# Nanobody variants against a Streptomyces protease

The target is the nickel-type superoxide dismutase maturation protease from Streptomyces.

Target sequence: MRERRVRPVYAVEVTGPSMVPTLYEGDRLFVRNVNGPADVREGDVVVLRHPLQQDLLIVKRAVERREGGWWVLADNPFGPIADSSVFGTVPDELVLARALVRFRPPRELQRSVAGVLSWAASCVRPLSADRSFSRRLRAR

Starting nanobody, numbered sequentially along the chain: QLQLVESGGGLVQAGGSMRLSCAASGSIDGYLMGWHRQAPGKQRELVAAIKDGNTYYDDSVKGRFTISRDNTKNTVYLQMNSLKVEDTAVYYCARAVPTGRPKPYWGQGTQVTVSS

A model of the two together, with the target as the first chain:
């Protein structure tokens, strides 16, 4: 029955501030369901069930592999925000999907060539295995 | 060391408007800038943030507050309209790098009091 086929990509809408400035409310996050731990790498943005409120879906960054799961953090540096620093390691079964791309709709009518070009250059952004978590990029 | 100085706070009647300013002693270009508030007995909460022309607003202030920045003056603003008593708090400006270490820089805060 099971085939080695590409799992569907689907969209979710971002709400809340926890991934600002990587993701803002209204961004469309295009995700693919996780079929096992090997589908997630350090630095991936993931959709997961909140470990203490499992009917709640949240978006975080998988920053460190731990035994049986992931240490996940919000990208928003302005604490306090609920992530693994509050609820600990997220078991693999609660990590539902990984994000591939975000699309940012235009916020206002663009009236200049520069404004349209700026939006067009940034409206779609890859999110898989984000290298911005590299120590080289964060050491300043 | 970077310093952030908030100004423009004070007493205002409900329904009124107020503009807060945050002057930075260094560049804000390329950084995430945020306005936060802390009411008595409550945790500090993010009210609005701005980076590279993209903005975030908490649901409680969406449509009433506008964050903006002037990179040439290294200043961030918070325009607050249709103020409510629930907006009473100390407002803090902050600068951070996304996902970053080191910790954010914080201003000293400015009191906003909304009377009914």
């Amino acid at each position: 029955m099971r085939e080695r086929r590409v799992r569907p990509v689907y969209a979710v809408e971002v709400t809340g501030p926890s991934m600002v400035p990587t993701l803002y409310e209204g961004d469309r996050l295009f995700v693919r369901n996780v079929n096992g731990p090997a589908d997630v790498r350090e630095g991936d943005v993931v959709v997961l069930r909140h470990p203490l409120q499992q009917d709640l879906l949240i978006v975080k960054r998988a920053v460190e592999r731990r035994e049986g799961g992931w240490w996940v953090l919000a990208d928003n540096p302005f604490g306090p925000i609920a992530d693994s620093s509050v609820f600990g390691t997220v078991p693999d079964e609660l990590v539902l999907a990984r994000a591939l791309v975000r699309f940012r709709p235009p916020r206002e009518l663009q009236r200049s060539v520069a404004g349209v070009l700026s939006w067009a250059a940034s409206c779609v952004r890859p999110l898989s295995a984000d290298r911005s978590f590299s120590r080289r990029l964060r050491a300043r | 060391q970077l310093q952030l100085v908030e100004s423009g706070g004070g007493l205002v009647q409900a329904g009124g408007s107020m503009r807060l300013s945050c002057a930075a002693s260094g560049s804000i270009d390329g950084y995430l800038m945020g306005w936060h508030r802390q009411a008595p007995g409550k945790q500090r909460e993010l009210v609005a943030a701005i980076k590279d022309g993209n903005t975030y607003y908490d649901d409680s202030v969406k449509g009433r507050f506008t964050i903006s920045r002037d990179n040439t003056k290294n200043t961030v603003y918070l325009q607050m309209n249709s103020l409510k008593v629930e907006d009473t708090a100390v407002y803090y400006c902050a600068r951070a790098v996304p996902t970053g270490r080191p910790k954010p820089y914080w201003g000293q805060g400015t009191q906003v009091t909304v009377s009914s």

All structures and effects described here are computed predictions, and binding has not been measured.

## K51R

The CDR2 substitution K51R reduces predicted binding. In the parent (the best design so far), the lysine rests against target P21. Arginine keeps the positive charge but ends in a broader group. The variant has no reliable modelled position on the target, so contacts cannot explain the loss.

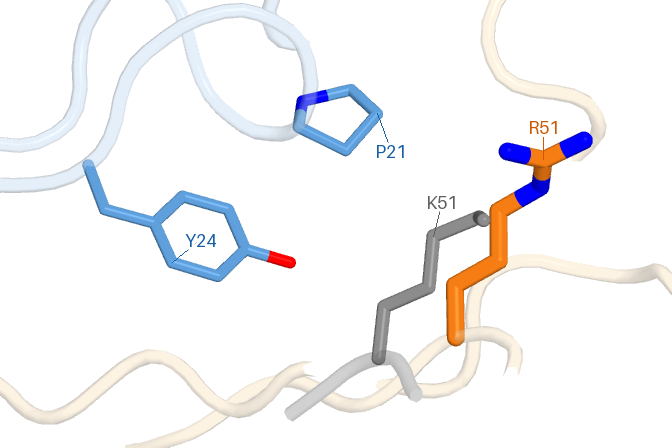
K51R near target P21 and Y24, with the old side chain in gray, the new one in orange and target residues in blue. The close-ups each come from a single predicted structure, whose polar contacts are dashed; a bond that most other predictions lack is treated as absent in the text.

## A96Q

A96Q, in CDR3, is expected to reduce affinity. The parent's small alanine lies against target P77 and F78, whereas the glutamine variant docks uncertainly. A longer, polar side chain probably fits poorly against these nonpolar rings.

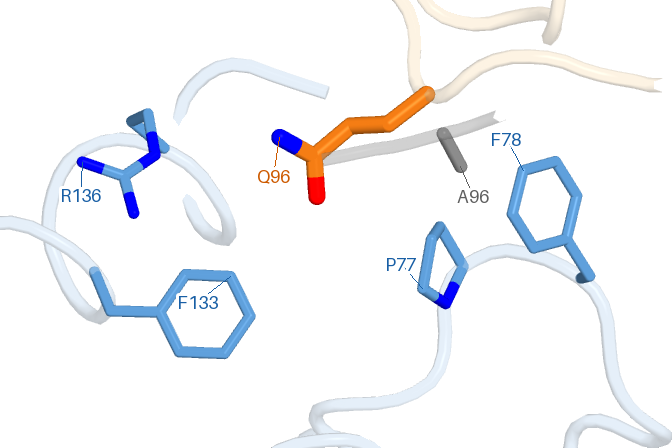
A96Q with target P77, F78, F133 and R136.

## N54F/R101G

Pairing N54F in CDR2 with R101G in CDR3 leaves predicted binding essentially unchanged, and the parent is retained. Phenylalanine keeps the asparagine's contact with target Y24 and also reaches target R104. Binder position 101 stays peripheral, grazing target L73 and R140 as arginine and target R136 as glycine. An added contact need not mean a better design.

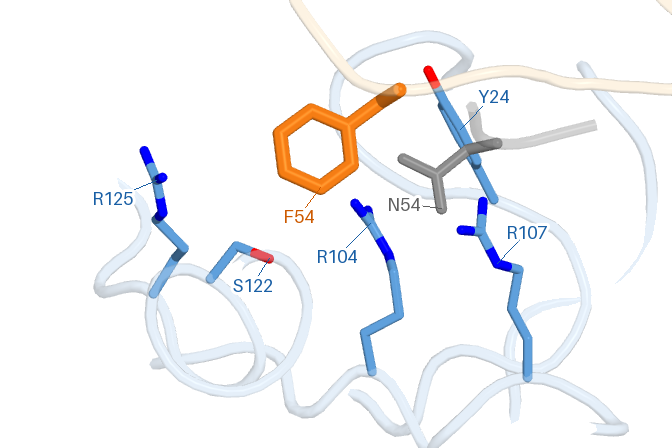
N54F with target Y24, R104 and R107.

## N54W/T99R

N54W in CDR2 and T99R in CDR3 are together predicted to destabilize the complex. The parent's N54 meets target Y24, and its T99 meets target F133. The variant adds bulk at one site and charge at the other, but no dependable arrangement emerges, and either change could be responsible.

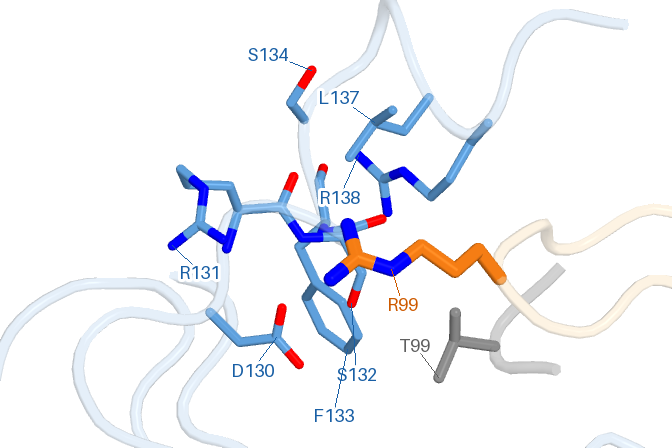
T99R laid onto the parent's pose, near target S132, F133 and L137.

## Y56I

Predicted binding is reduced by Y56I in CDR2. The tyrosine spans target P17, V20 and Y24, while the variant's placement is uncertain. A shorter, branched isoleucine probably cannot cover this patch as an aromatic ring does.

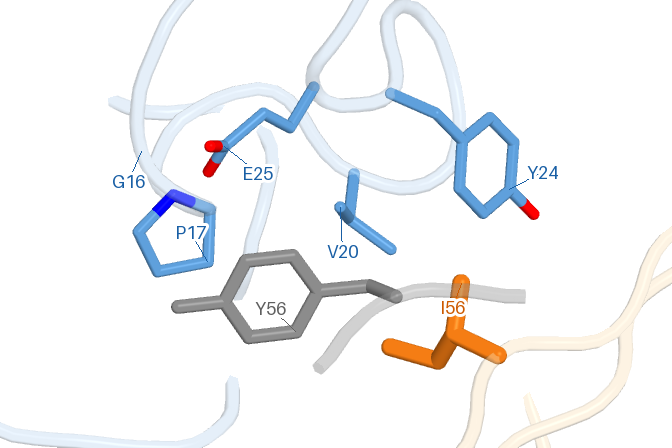
Y56I with target P17, V20 and Y24.

## L32F

In CDR1, L32F is expected to reduce affinity. The leucine nestles among target P21, P77 and F78. Phenylalanine is also hydrophobic, yet its variant cannot be placed reliably, which suggests that size and shape matter here.

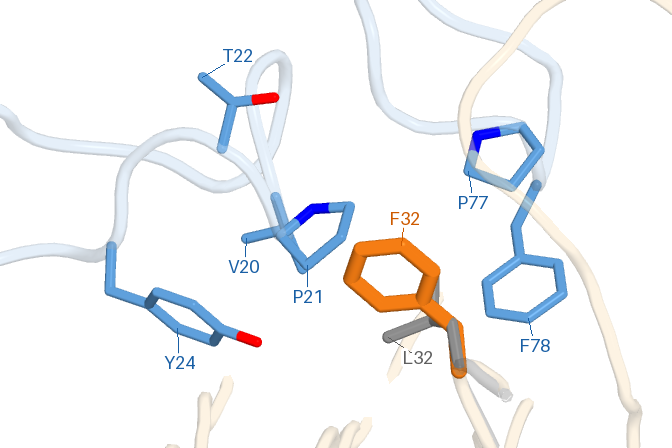
L32F overlaid on the parent's pose, with target P21, P77 and F78.

## L32Y

L32Y, at the same CDR1 position, greatly reduces predicted binding. The leucine's fit against target P21, P77 and F78 gives way to a poorly defined complex. Tyrosine may compound the cost of a rigid ring by bringing a hydroxyl into nonpolar surroundings.

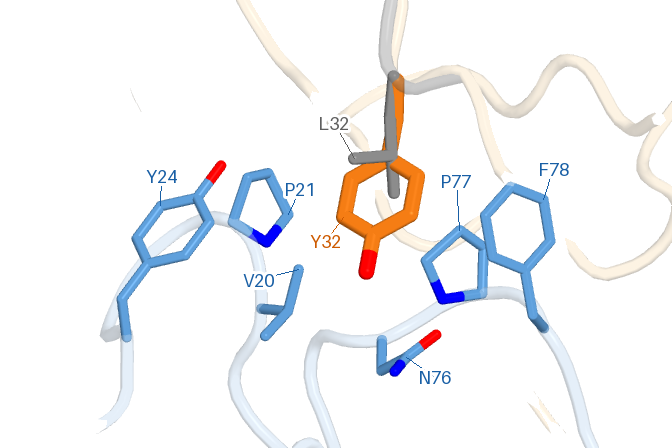
L32Y superimposed on the parent's pose, beside target V20, P21, P77 and F78.

## G34R/P102Y

G34R in CDR1 combined with P102Y in CDR3 is predicted to destabilize the complex severely. The parent's G34 only brushes target F78, and its P102 has no consistent partner on the target. Arginine may crowd the space around target F78, or losing proline may loosen CDR3. Without a trustworthy structure or single substitutions, these explanations cannot be separated.

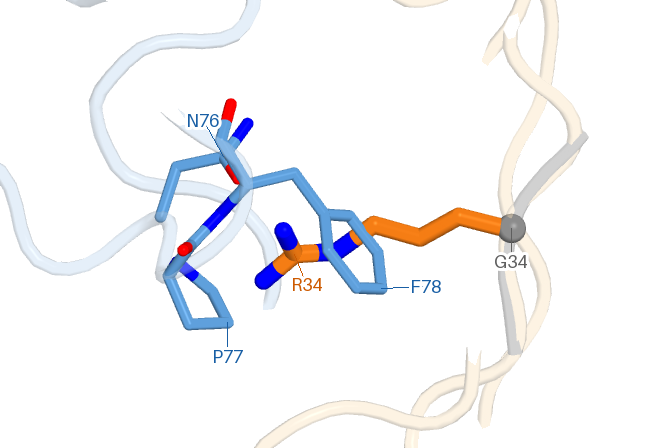
G34R laid onto the parent's pose, with target N76, P77 and F78.

## L32Y/T99G

With L32Y in CDR1 and T99G in CDR3, predicted binding is reduced. The substitutions replace the leucine that meets target P21, P77 and F78 and remove the side chain that meets target F133. The loss is milder than with L32Y alone, but this variant also docks uncertainly, so the reason is unclear.

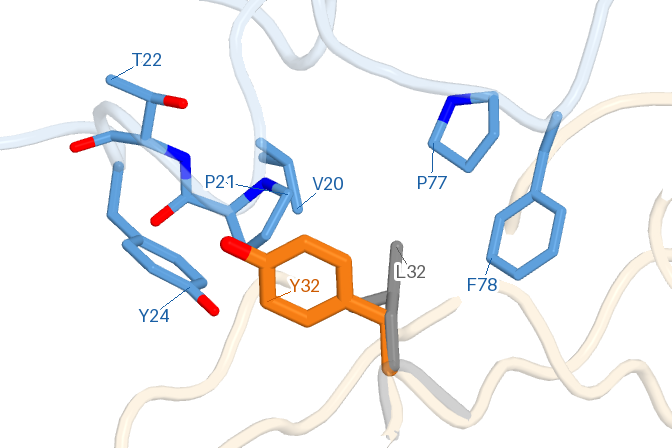
L32Y from the double variant, overlaid on the parent's pose near target P21, P77 and F78.

## K51V/N54Y

The CDR2 pair K51V/N54Y is expected to reduce affinity. The parent's K51 touches target P21, and its N54 touches target Y24; the new contacts are unresolved. Valine may be too short to reach the proline, although the tyrosine could equally be at fault.

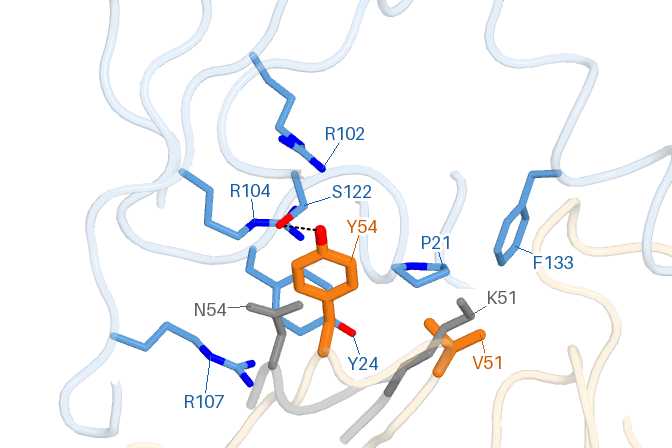
K51V/N54Y with target P21, Y24 and R104.

## T55Q

T55Q in CDR2 greatly improves predicted binding, and this variant becomes the parent. Threonine makes only glancing contact with target Y24 and R107, and glutamine merely skims target Y24. These contacts do not explain so large a gain. An indirect effect on the loop's shape is possible, since the neighbouring binder residues N54 and Y56 both engage the target.

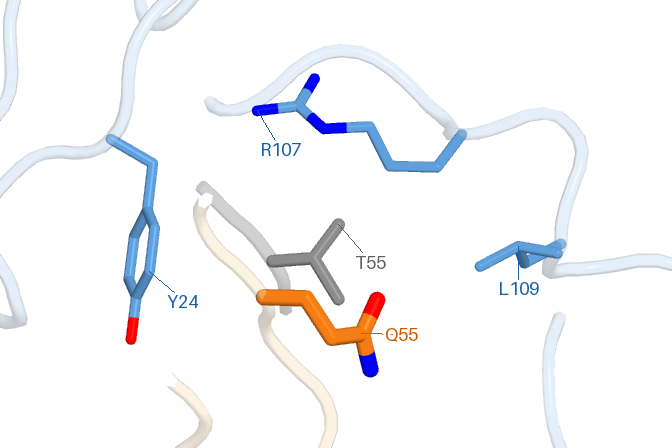
T55Q with target Y24, R107 and L109.

## T99W

On the T55Q parent, T99W in CDR3 leaves predicted binding about the same and is not carried forward. Threonine lies at the edge of contact with target F133, R136 and L137, and tryptophan settles against these helical residues. The extra packing may be offset by the cost of accommodating a large ring.

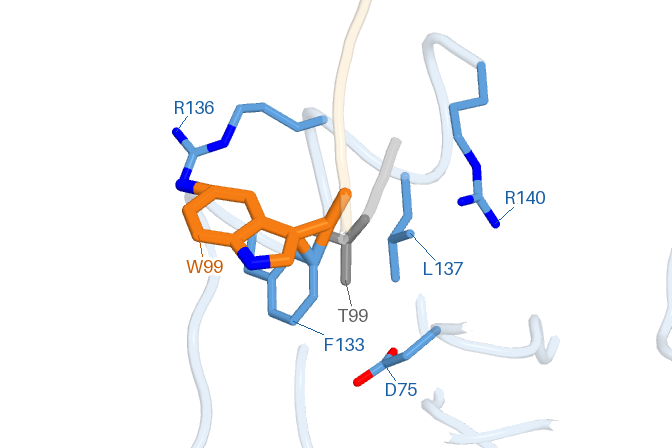
T99W with target F133, R136 and L137.

## K51F

K51F in CDR2 is predicted to stabilize the complex and joins T55Q in the parent. Phenylalanine lies against target P21, as lysine did, while binder framework residue L46 loses contact with target F78. Aromatic faces often pair well with proline rings. That could explain why phenylalanine fares better than arginine or valine, although both were tried on an earlier parent and valine only in combination.

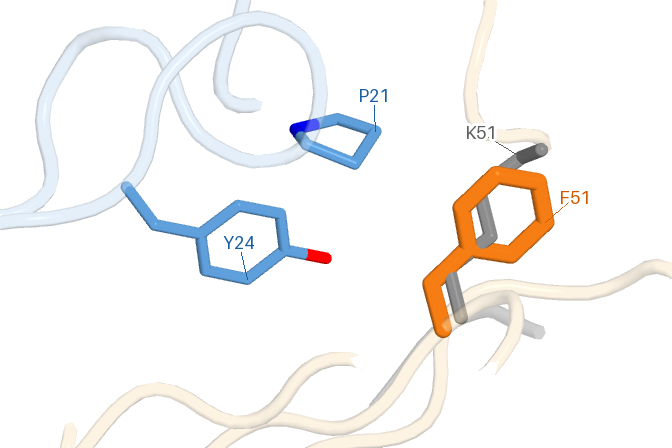
K51F with target P21 and Y24.

## N54D

The CDR2 substitution N54D is expected to reduce affinity sharply. Asparagine sits against target Y24 and R104; aspartate keeps the first contact and forms a salt bridge with the arginine. Elsewhere, binder L46 gains contact with target V20 and F78, but binder K62 loses its salt bridge to target E25. That loss, or the cost of stripping water from a carboxylate, may outweigh the new ion pair.

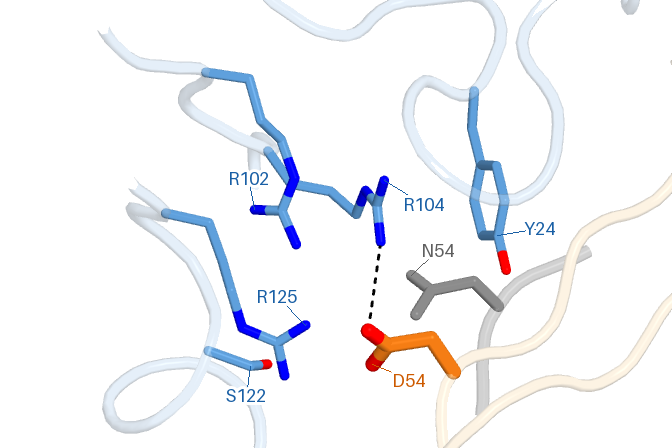
N54D with target Y24, R102 and R104.

## L32K

Predicted binding falls steeply with L32K in CDR1. In the current parent, the leucine touches target V20, P21, P77 and F78, whereas the lysine variant finds no convincing pose. Burying a charge there is probably costly. Together with the aromatic variants, this suggests that the site prefers a medium-sized aliphatic side chain.

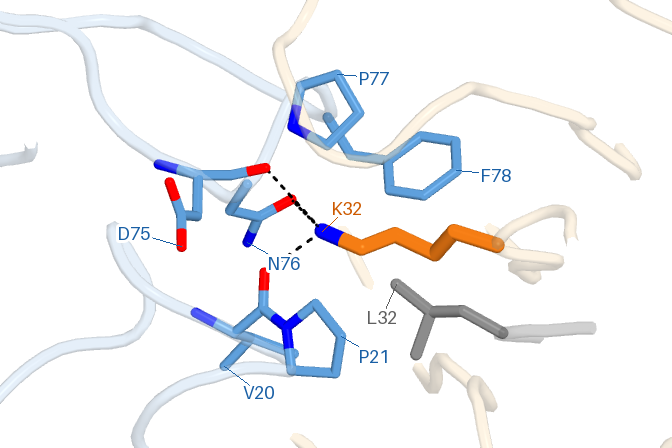
L32K with target V20, P21, P77 and F78.

## T99W/P104V

The CDR3 pair T99W/P104V is expected to enhance affinity, and both substitutions are kept. Where threonine met target F133, tryptophan lies against target P21 and F133, hydrogen-bonds to target T22 and makes a backbone hydrogen bond with target R136. Valine preserves the proline's contacts with target P77 and F78.

Other contacts along the loop shift too. Binder P102 now meets target R140, binder P98 leaves target P21, and binder R101 loses both its packing against target A139 and its hydrogen bond to that residue's backbone. Replacing proline may let the loop seat tryptophan differently. However, T99W alone was tried before K51F entered the parent, and P104V was never tried alone, so neither can take sole credit.

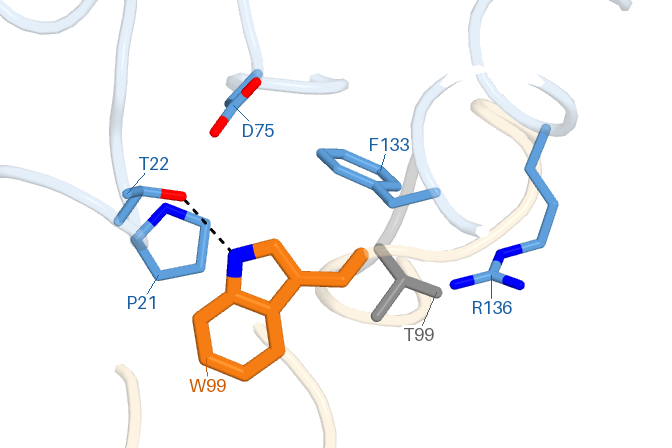
T99W in the double variant, with target P21, T22, F133 and R136.

## K51F/T55Q/T99W/P104V

The highest-ranked design carries K51F/T55Q/T99W/P104V. Its predicted binding is greatly improved over that of the starting nanobody, and its interface is modelled with confidence.

Final sequence: QLQLVESGGGLVQAGGSMRLSCAASGSIDGYLMGWHRQAPGKQRELVAAIFDGNQYYDDSVKGRFTISRDNTKNTVYLQMNSLKVEDTAVYYCARAVPWGRPKVYWGQGTQVTVSS

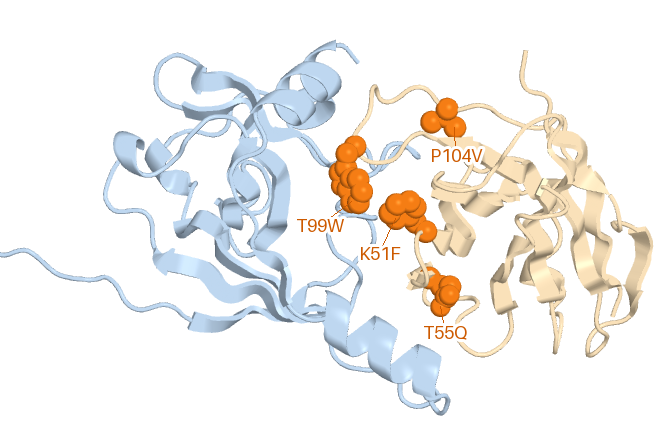
The whole final complex, with the target in pale blue, the binder in pale orange and the substituted side chains as orange spheres.

## What this target wants from a binder

The predictions favor close, nonpolar packing around the target's loop residues P77 and F78. Binder L32, A96 and V104 meet both, while binder H36, L46 and A94 help enclose the phenylalanine. Leucine is preferred at binder position 32 and alanine at 96, and glycine is the cautious choice at 34.

Along the target loop bearing P17, V20, P21 and Y24, the predictions favor aromatic rings at binder positions 51 and 56, with a neutral residue at 54. Glutamine at binder position 55 is strongly favored despite its minimal contact. Nearby, binder G53 makes a backbone hydrogen bond with target R107, and binder K62 pairs with target E25, although the like-charged binder D59 also lies close to that glutamate. Tryptophan at binder position 99 bridges target P21 and F133 and is favored in the company of binder F51 and V104.

On the binder, the predictions argue against aromatic rings or lysine at 32, arginine at 51, aspartate at 54, isoleucine at 56 and glutamine at 96.